Target, a NifU N-terminal domain-containing protein of the NIF FeS cluster assembly system from Lactobacillaceae: MGLSKLDNLYRQVILEHATHPHHHGSLDDSEKTIELRNPTCGDVLKVELIMANDKVQKVAFSGTGCTISQASASMMTDEIIGKSKEEIEEMVTIFSEMVMGQEIDDDLLGEAAILEGVAQFPARIKCATLAWKAAYQAVNLEN

Starting antibody Fv: VH: QVQLVQSGAEVKKPGASVKVSCKAFGYIKTVYPLHWVRQAPGQGLEWVGWINLKKGKTNYAQKFQGRVTMTRDTSISTAYMELSRLRSDDTAVYYCARFDVVFQKYDIWGQGTMVTVSS VL: DIQMTQSPSSVSASVGDRVTIACRASESIENDLNWYQQRPGKAPQLLIYAGSQRESGVPSRFSGSGSGTDFTLTINSLQPEDFATYYCQQYDELITTFGGGTKLEIK

In silico complex, binder last:
Amino acid sequence: MGLSKLDNLYRQVILEHATHPHHHGSLDDSEKTIELRNPTCGDVLKVELIMANDKVQKVAFSGTGCTISQASASMMTDEIIGKSKEEIEEMVTIFSEMVMGQEIDDDLLGEAAILEGVAQFPARIKCATLAWKAAYQAVNLEN
Amino acid sequence: QVQLVQSGAEVKKPGASVKVSCKAFGYIKTVYPLHWVRQAPGQGLEWVGWINLKKGKTNYAQKFQGRVTMTRDTSISTAYMELSRLRSDDTAVYYCARFDVVFQKYDIWGQGTMVTVSS
Amino acid sequence: DIQMTQSPSSVSASVGDRVTIACRASESIENDLNWYQQRPGKAPQLLIYAGSQRESGVPSRFSGSGSGTDFTLTINSLQPEDFATYYCQQYDELITTFGGGTKLEIK
Repeated sequence: MGLSKLDNLYRQVILEHATHPHHHGSLDDSEKTIELRNPTCGDVLKVELIMANDKVQKVAFSGTGCTISQASASMMTDEIIGKSKEEIEEMVTIFSEMVMGQEIDDDLLGEAAILEGVAQFPARIKCATLAWKAAYQAVNLEN
Repeated sequence: QVQLVQSGAEVKKPGASVKVSCKAFGYIKTVYPLHWVRQAPGQGLEWVGWINLKKGKTNYAQKFQGRVTMTRDTSISTAYMELSRLRSDDTAVYYCARFDVVFQKYDIWGQGTMVTVSS
Repeated sequence: DIQMTQSPSSVSASVGDRVTIACRASESIENDLNWYQQRPGKAPQLLIYAGSQRESGVPSRFSGSGSGTDFTLTINSLQPEDFATYYCQQYDELITTFGGGTKLEIK
């Protein structure tokens, strides 16, 4: 039961999110919309938010991308629902540090912590961060 | 919303130490590192190092290893940079700046602290 | 360490001119390149991040382009307040490197 068994589990969760993404689509009357492109491979993701009581009420993502970018977006939408702007800024910062190979408190990332292994594949780091960067910019948009 | 306010100008003799403070006003996220950047008169920007405000972890430019110490006191939202064994080429404005890890950019700068080292 | 080479070191131009400033990284930094403006006696201010994204409040006459190793900052229709020094910056493997700066002087 070594690293290969753990790697298989992570692959299965990543593939499930990429093939059956959570919150995929668009929001009626979106309040905050950001579209970002991965400059390396040209992936394009759009993130849409509706806020209530200073917390994310609804989120959606759409666009084209690799398996990692789609899975990361799916996990991101799960984790930010119910979070405030400040909580999301902290989460995105910690996620960015994690995929760059720094030690972090992964309790704050929920399921998205399984993307820690992306740090071993530098070409995929921007795939992993794309949706999180878009959410970061979206919550910082002025009303 | 966030503002960084630094301690006042210092005049020091060679061989002394200086400790510059940087106080954050407004909401500061302890996971954001605070960086120190200096600028000698008429010269460019030179990175000195950073401190993670939550854990206290530091990273210093090789040039300053052994002479710089960065600390923080989270109870008063203040970071410090101490530079020892000062020499005349340490004369510079010392800035603190908040580092946005997500976009790897300095989005908030202190006003700068002039440190003059002269005999 | 990644080295950042800025050129030219200084440039003289007139109000209304178009000015370009170059920054080259010693190895690929993808789009992780930021530009700062520093007016005399002031702290630097962020203009452009991620190669081409304008920071909030930055006039549209400022634009950034490039990826990989070669980057440009373009100022269209130069204004008197653009008289300043400009720096590029990158962050990799826990360290920051700045370019040497480009001083923009008005003729």

The site was a largely helical surface bordered by loops. Heavy-chain loops lay against target Glu89, Thr93, Lys133, Tyr136 and their neighbours, while CDR-L1 met target Lys126. Binder residues carry the prefix H: (heavy) or L: (light), target residues carry none, and numbering is sequential along each chain. All structures and binding outcomes were computed predictions, not experimental measurements.

## Mutant 1

H:K54Y was far inferior to the starting design by the score. H:Lys54, in CDR-H2, had made no stable contact, and the mutant could not be placed reliably on the target. The contacts did not explain the loss.

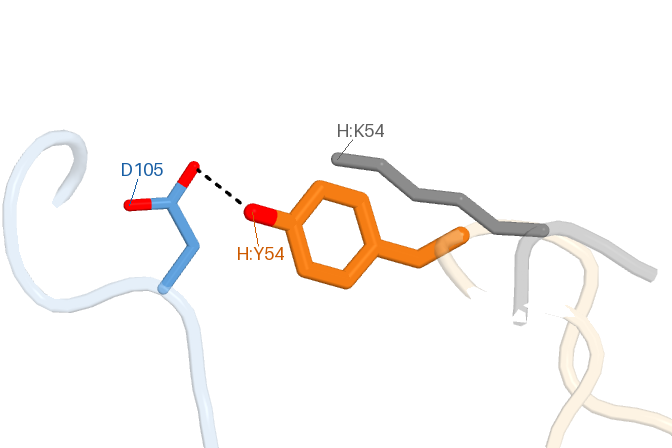
H:K54Y near Asp105, with the old side chain gray, the new one orange and the target blue. The close-ups each come from a single predicted structure, whose polar contacts are dashed; some don't hold up in repeat predictions, and the text doesn't count them.

## Mutant 2

H:Y32A/L:D32Y was predicted to bind much more weakly. H:Tyr32 had rested on Thr93 and hydrogen-bonded to Tyr136, while L:Asp32 had formed a salt bridge with Lys126. No dependable complex emerged, and removing either the ring or the charge could have been responsible.

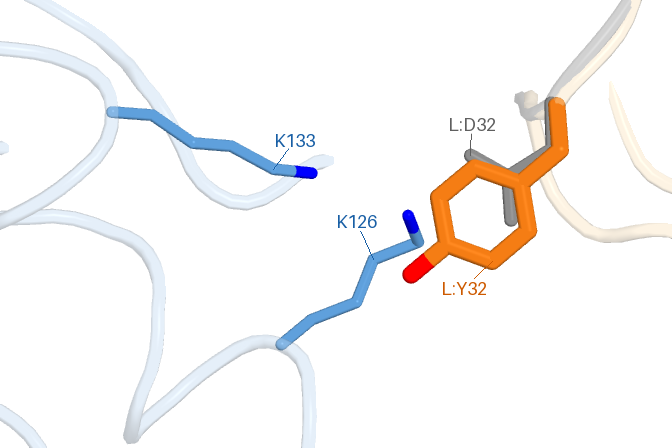
L:D32Y, overlaid on the earlier pose, with Lys126 and Lys133.

## Mutant 3

With H:V102L, the modelled interface deteriorated sharply. H:Val102, in CDR-H3, had nestled among Val92, Lys133 and Tyr136, whereas the mutant's placement was uncertain. Leucine is also hydrophobic but reaches farther, which suggested limited room here.

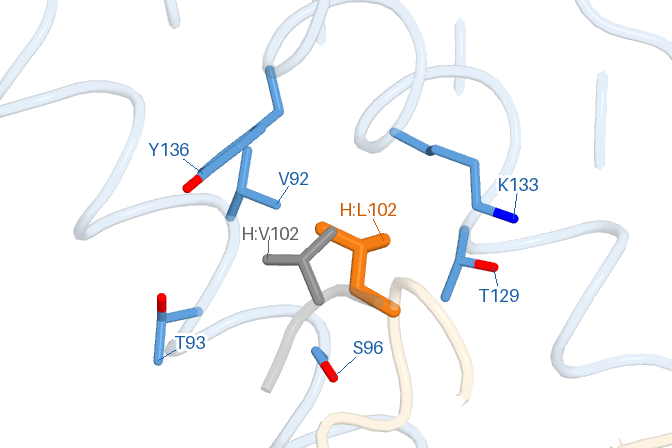
H:V102L among Val92, Thr93, Lys133 and Tyr136.

## Mutant 4

H:K29I/H:F103Y left predicted affinity essentially unchanged and was not kept. In CDR-H1, H:Ile29 gave up the lysine's salt bridge with Glu89. In CDR-H3, H:Tyr103 preserved the ring's packing against Lys133 and Tyr136 and hydrogen-bonded to Gln137. L:Glu30 also gained a salt bridge with Lys126, so gains and losses may have cancelled.

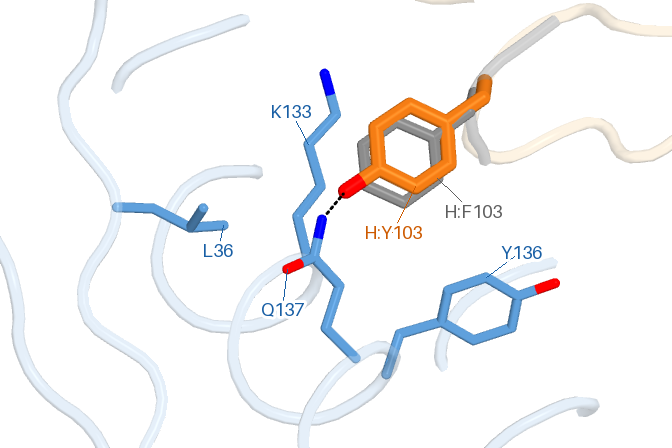
H:F103Y with Leu36, Lys133, Tyr136 and Gln137.

## Mutant 5

Predicted affinity was much lower for L:Q53V. L:Gln53, in CDR-L2, had no persistent target partner, yet the valine mutant lacked a well-defined binding mode. No lost contact accounted for this.

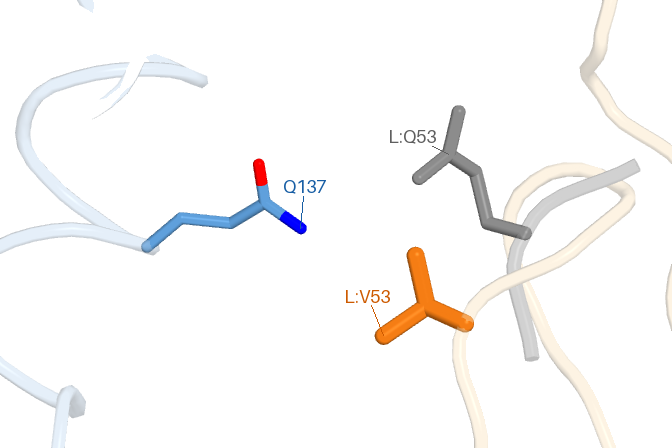
L:Q53V near Gln137.

## Mutant 6

H:Y27K/H:Y32S was markedly inferior by the score. These CDR-H1 swaps removed one ring from Glu86 and another from Thr93 and Tyr136, and the Fv no longer docked convincingly. As in mutant 2, a small side chain probably could not replace H:Tyr32, although neither mutant isolated that swap.

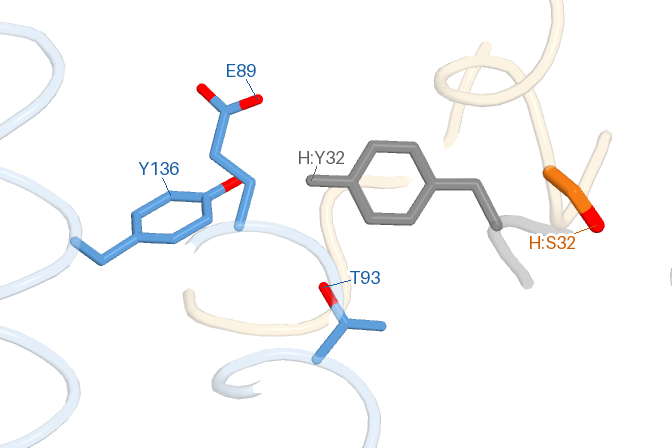
H:Y32S, overlaid on the earlier pose, with Glu89, Thr93 and Tyr136.

## Mutant 7

H:Y27D/L:N31W was predicted to bind far more weakly. H:Tyr27 had lain against Glu86, and L:Asn31 had touched Pro39 and hydrogen-bonded to Lys126. Aspartate may have repelled Glu86, or tryptophan may have crowded a polar contact, but the new structure was too uncertain to tell.

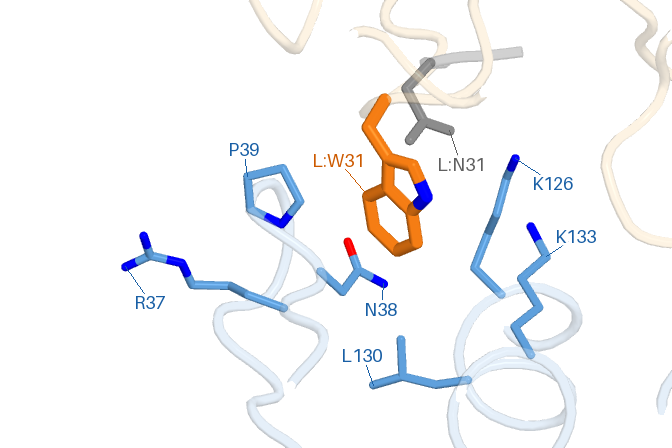
L:N31W with Pro39, Lys126, Leu130 and Lys133.

## Mutant 8

The modelled interface deteriorated greatly with H:D100S/H:V101T. In CDR-H3, H:Asp100 had hydrogen-bonded to Tyr136 and H:Val101 had leaned on Thr93, while the mutant found no reliable orientation. Serine's shorter reach or threonine's added polarity might have been the cause. The starting design remained the incumbent.

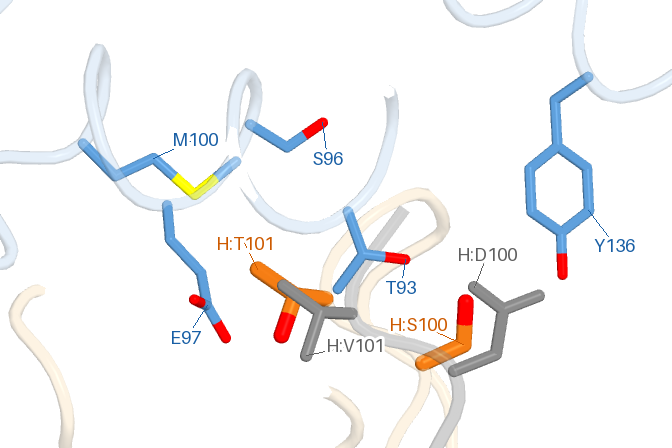
H:D100S/H:V101T with Thr93, Ser96, Glu97 and Tyr136.

## Mutant 9

H:I28T/H:V101A was predicted to bind more tightly and became the incumbent. Neither H:Ile28 nor H:Thr28, in CDR-H1, engaged the target consistently. H:Ala101 lay against Ser96 and Glu97, whereas valine had met Thr93, and the Fv shifted. H:Pro33 and H:Trp50 now reached Gln102, and H:Lys55 reached Glu103. In exchange, H:Val31 left Glu90, and H:Tyr32 and H:Asp100 lost their hydrogen bonds to Tyr136. The smaller alanine plausibly let the Fv settle toward the Gln102 loop, though the two swaps were not separated.

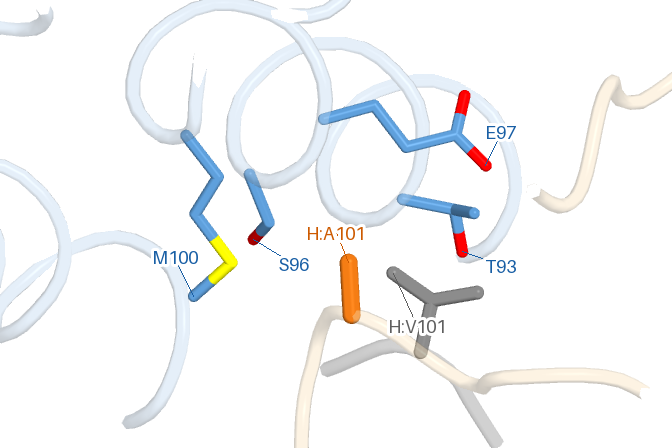
H:V101A with Thr93, Ser96, Glu97 and Met100.

## Mutant 10

H:K54Y, made on the new incumbent, was superior by the score and was carried forward. H:Lys54 had by now formed a salt bridge with Asp105. Tyrosine traded this for packing against Ile104 and Asp105, and H:Val102 gained a backbone hydrogen bond to Lys133. A broad ring can bury more surface than an exposed ion pair. The contrast with mutant 1 suggested that the swap helped only once the Fv had moved toward this loop.

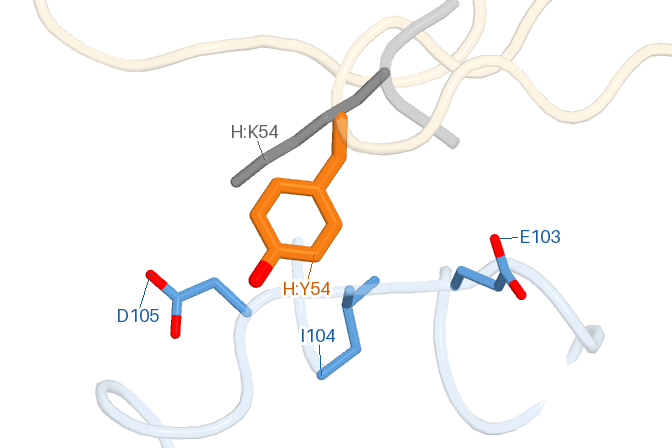
H:K54Y with Glu103, Ile104 and Asp105.

## Mutant 11

For H:V102E/L:E30H, predicted affinity was far lower than for the incumbent. H:Val102 had sat against Val92, Thr93 and Tyr136, while L:Glu30 had hydrogen-bonded to Thr40 and paired with Lys126. The mutant gave no trustworthy arrangement. Burying a carboxylate in a nonpolar niche and removing the acidic partner of a lysine were both plausible costs.

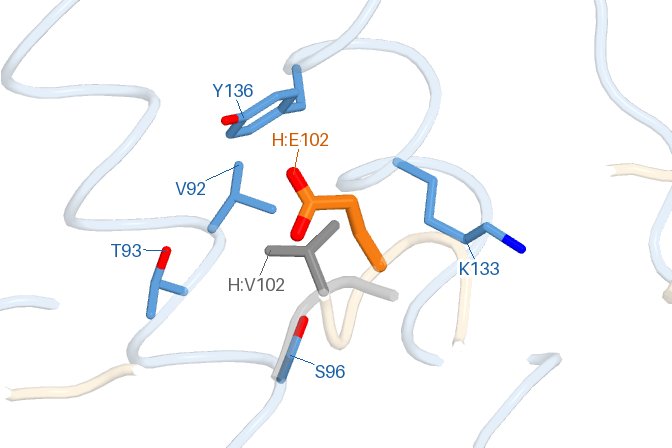
H:V102E among Val92, Thr93, Lys133 and Tyr136.

## Mutant 12

With H:D100Q/L:Q53V, the modelled interface improved greatly, and both swaps were retained. Neither position had held a steady contact in the incumbent. H:Gln100 hydrogen-bonded to Thr93 and the backbone of Glu89 and rested on Tyr136, while L:Val53 packed against Gln137. The Fv shifted again, bringing H:Val31 onto Glu90 and Ile94 and H:Tyr32 onto Glu90. H:Trp50 and H:Asn52 released Gln102, and H:Ala101 left Ser96.

Glutamine is longer than aspartate, uncharged and able to donate hydrogen bonds, which probably suited this acidic helix. Credit could not be divided between the swaps, but mutant 5 indicated that the effect of L:Val53 depended on its background.

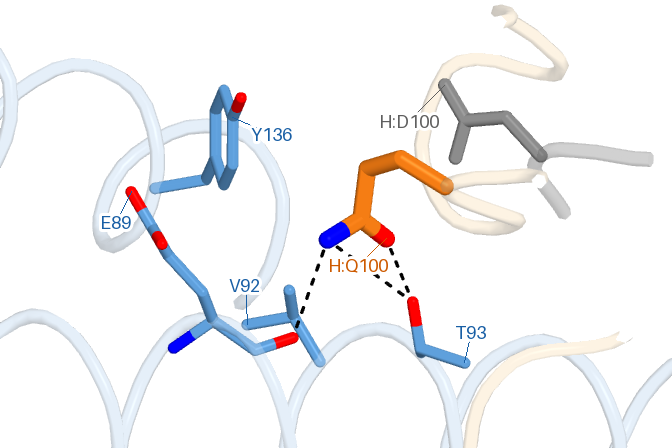
H:D100Q with Glu89, Val92, Thr93 and Tyr136.

## Mutant 13

H:K29Y/H:Y54N was about level by the score, and the incumbent stayed. Neither H:Lys29 nor H:Tyr29 had a lasting contact. H:Asn54 only grazed Ile104 and Asp105, where tyrosine had covered Glu103 through Asp105, and L:Gly57 gained a backbone hydrogen bond to Glu142. Either the ring was dispensable in this pose or other changes compensated.

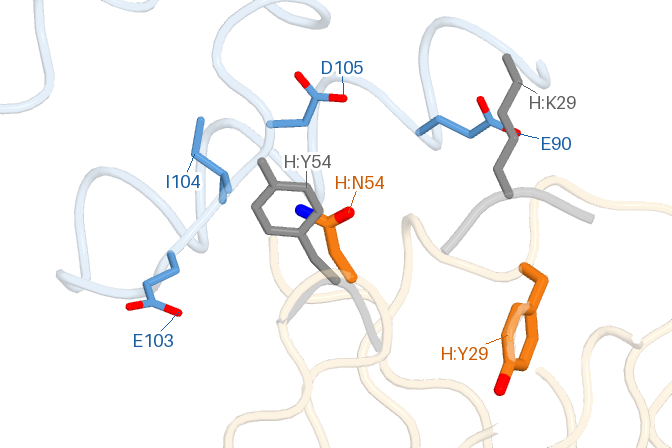
H:K29Y/H:Y54N with Glu90, Glu103, Ile104 and Asp105.

## Mutant 14

H:N52L was predicted to bind much more weakly. H:Asn52, in CDR-H2, had hydrogen-bonded to the backbone of Glu103, and the mutant could not be positioned with confidence. Leucine is similar in size but has no polar side-chain group, so the amide probably helped to hold this loop.

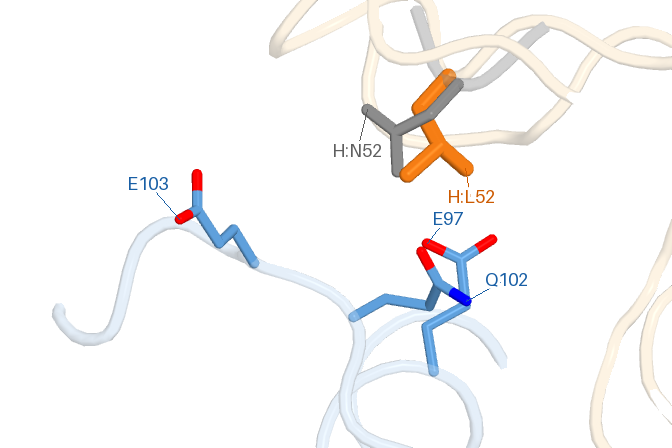
H:N52L with Glu97, Gln102 and Glu103.

## Mutant 15

H:P33E/H:Q100H was far inferior by the score. H:Pro33, in CDR-H1, had lain against Glu97, but glutamate made no stable contact, perhaps because the two acids repelled each other. H:His100 merely brushed Thr93, without the hydrogen bonds of glutamine. The Fv moved, taking H:Val31 off Glu90 and Ile94 and H:Tyr32 off Glu90. Either swap could have driven the loss.

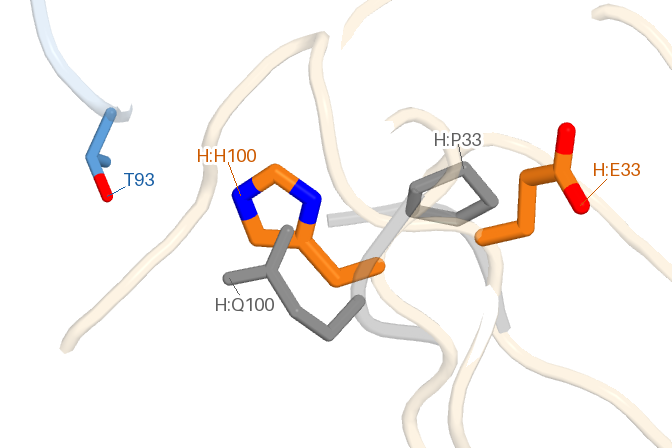
H:P33E/H:Q100H near Thr93, with the old binder overlaid on the new pose.

## Final design

Mutant 12 was the best overall and was predicted to bind far more tightly than the starting design. It carried H:I28T/H:K54Y/H:D100Q/H:V101A/L:Q53V, and its interface was modelled with confidence.

Final sequence: VH: QVQLVQSGAEVKKPGASVKVSCKAFGYTKTVYPLHWVRQAPGQGLEWVGWINLYKGKTNYAQKFQGRVTMTRDTSISTAYMELSRLRSDDTAVYYCARFQAVFQKYDIWGQGTMVTVSS VL: DIQMTQSPSSVSASVGDRVTIACRASESIENDLNWYQQRPGKAPQLLIYAGSVRESGVPSRFSGSGSGTDFTLTINSLQPEDFATYYCQQYDELITTFGGGTKLEIK

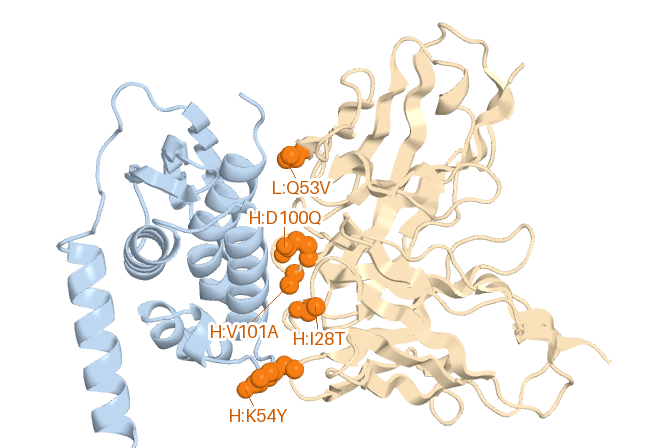
The final complex, with the target pale blue, the binder pale orange and side chains that differ from the start as orange spheres.

## What the predictions favored

The predictions favored a CDR-H3 fitted closely to the target's helices. This meant a neutral hydrogen-bond donor at H:100 for Thr93 and the Glu89 backbone, a small residue at H:101, and a compact hydrophobe at H:102 among Val92, Lys133 and Tyr136. An aromatic ring at H:103 completed the patch, and either phenylalanine or tyrosine appeared acceptable.

Around this core, H:Val31, H:Tyr32 and H:Pro33 covered the helix from Glu90 to Glu97, and the H:Asn52 amide held the Glu103 backbone. Acids at L:30 and L:32 paired with Lys126. H:Tyr54 and L:Val53 added peripheral packing, but only after other swaps had altered the pose.

The clearest swaps to avoid were leucine at H:102 and at H:52, each tested alone. Paired swaps argued more tentatively against shrinking H:Tyr32, placing acids at H:33 or H:102, using serine or histidine at H:100, and removing the light-chain partners of Lys126.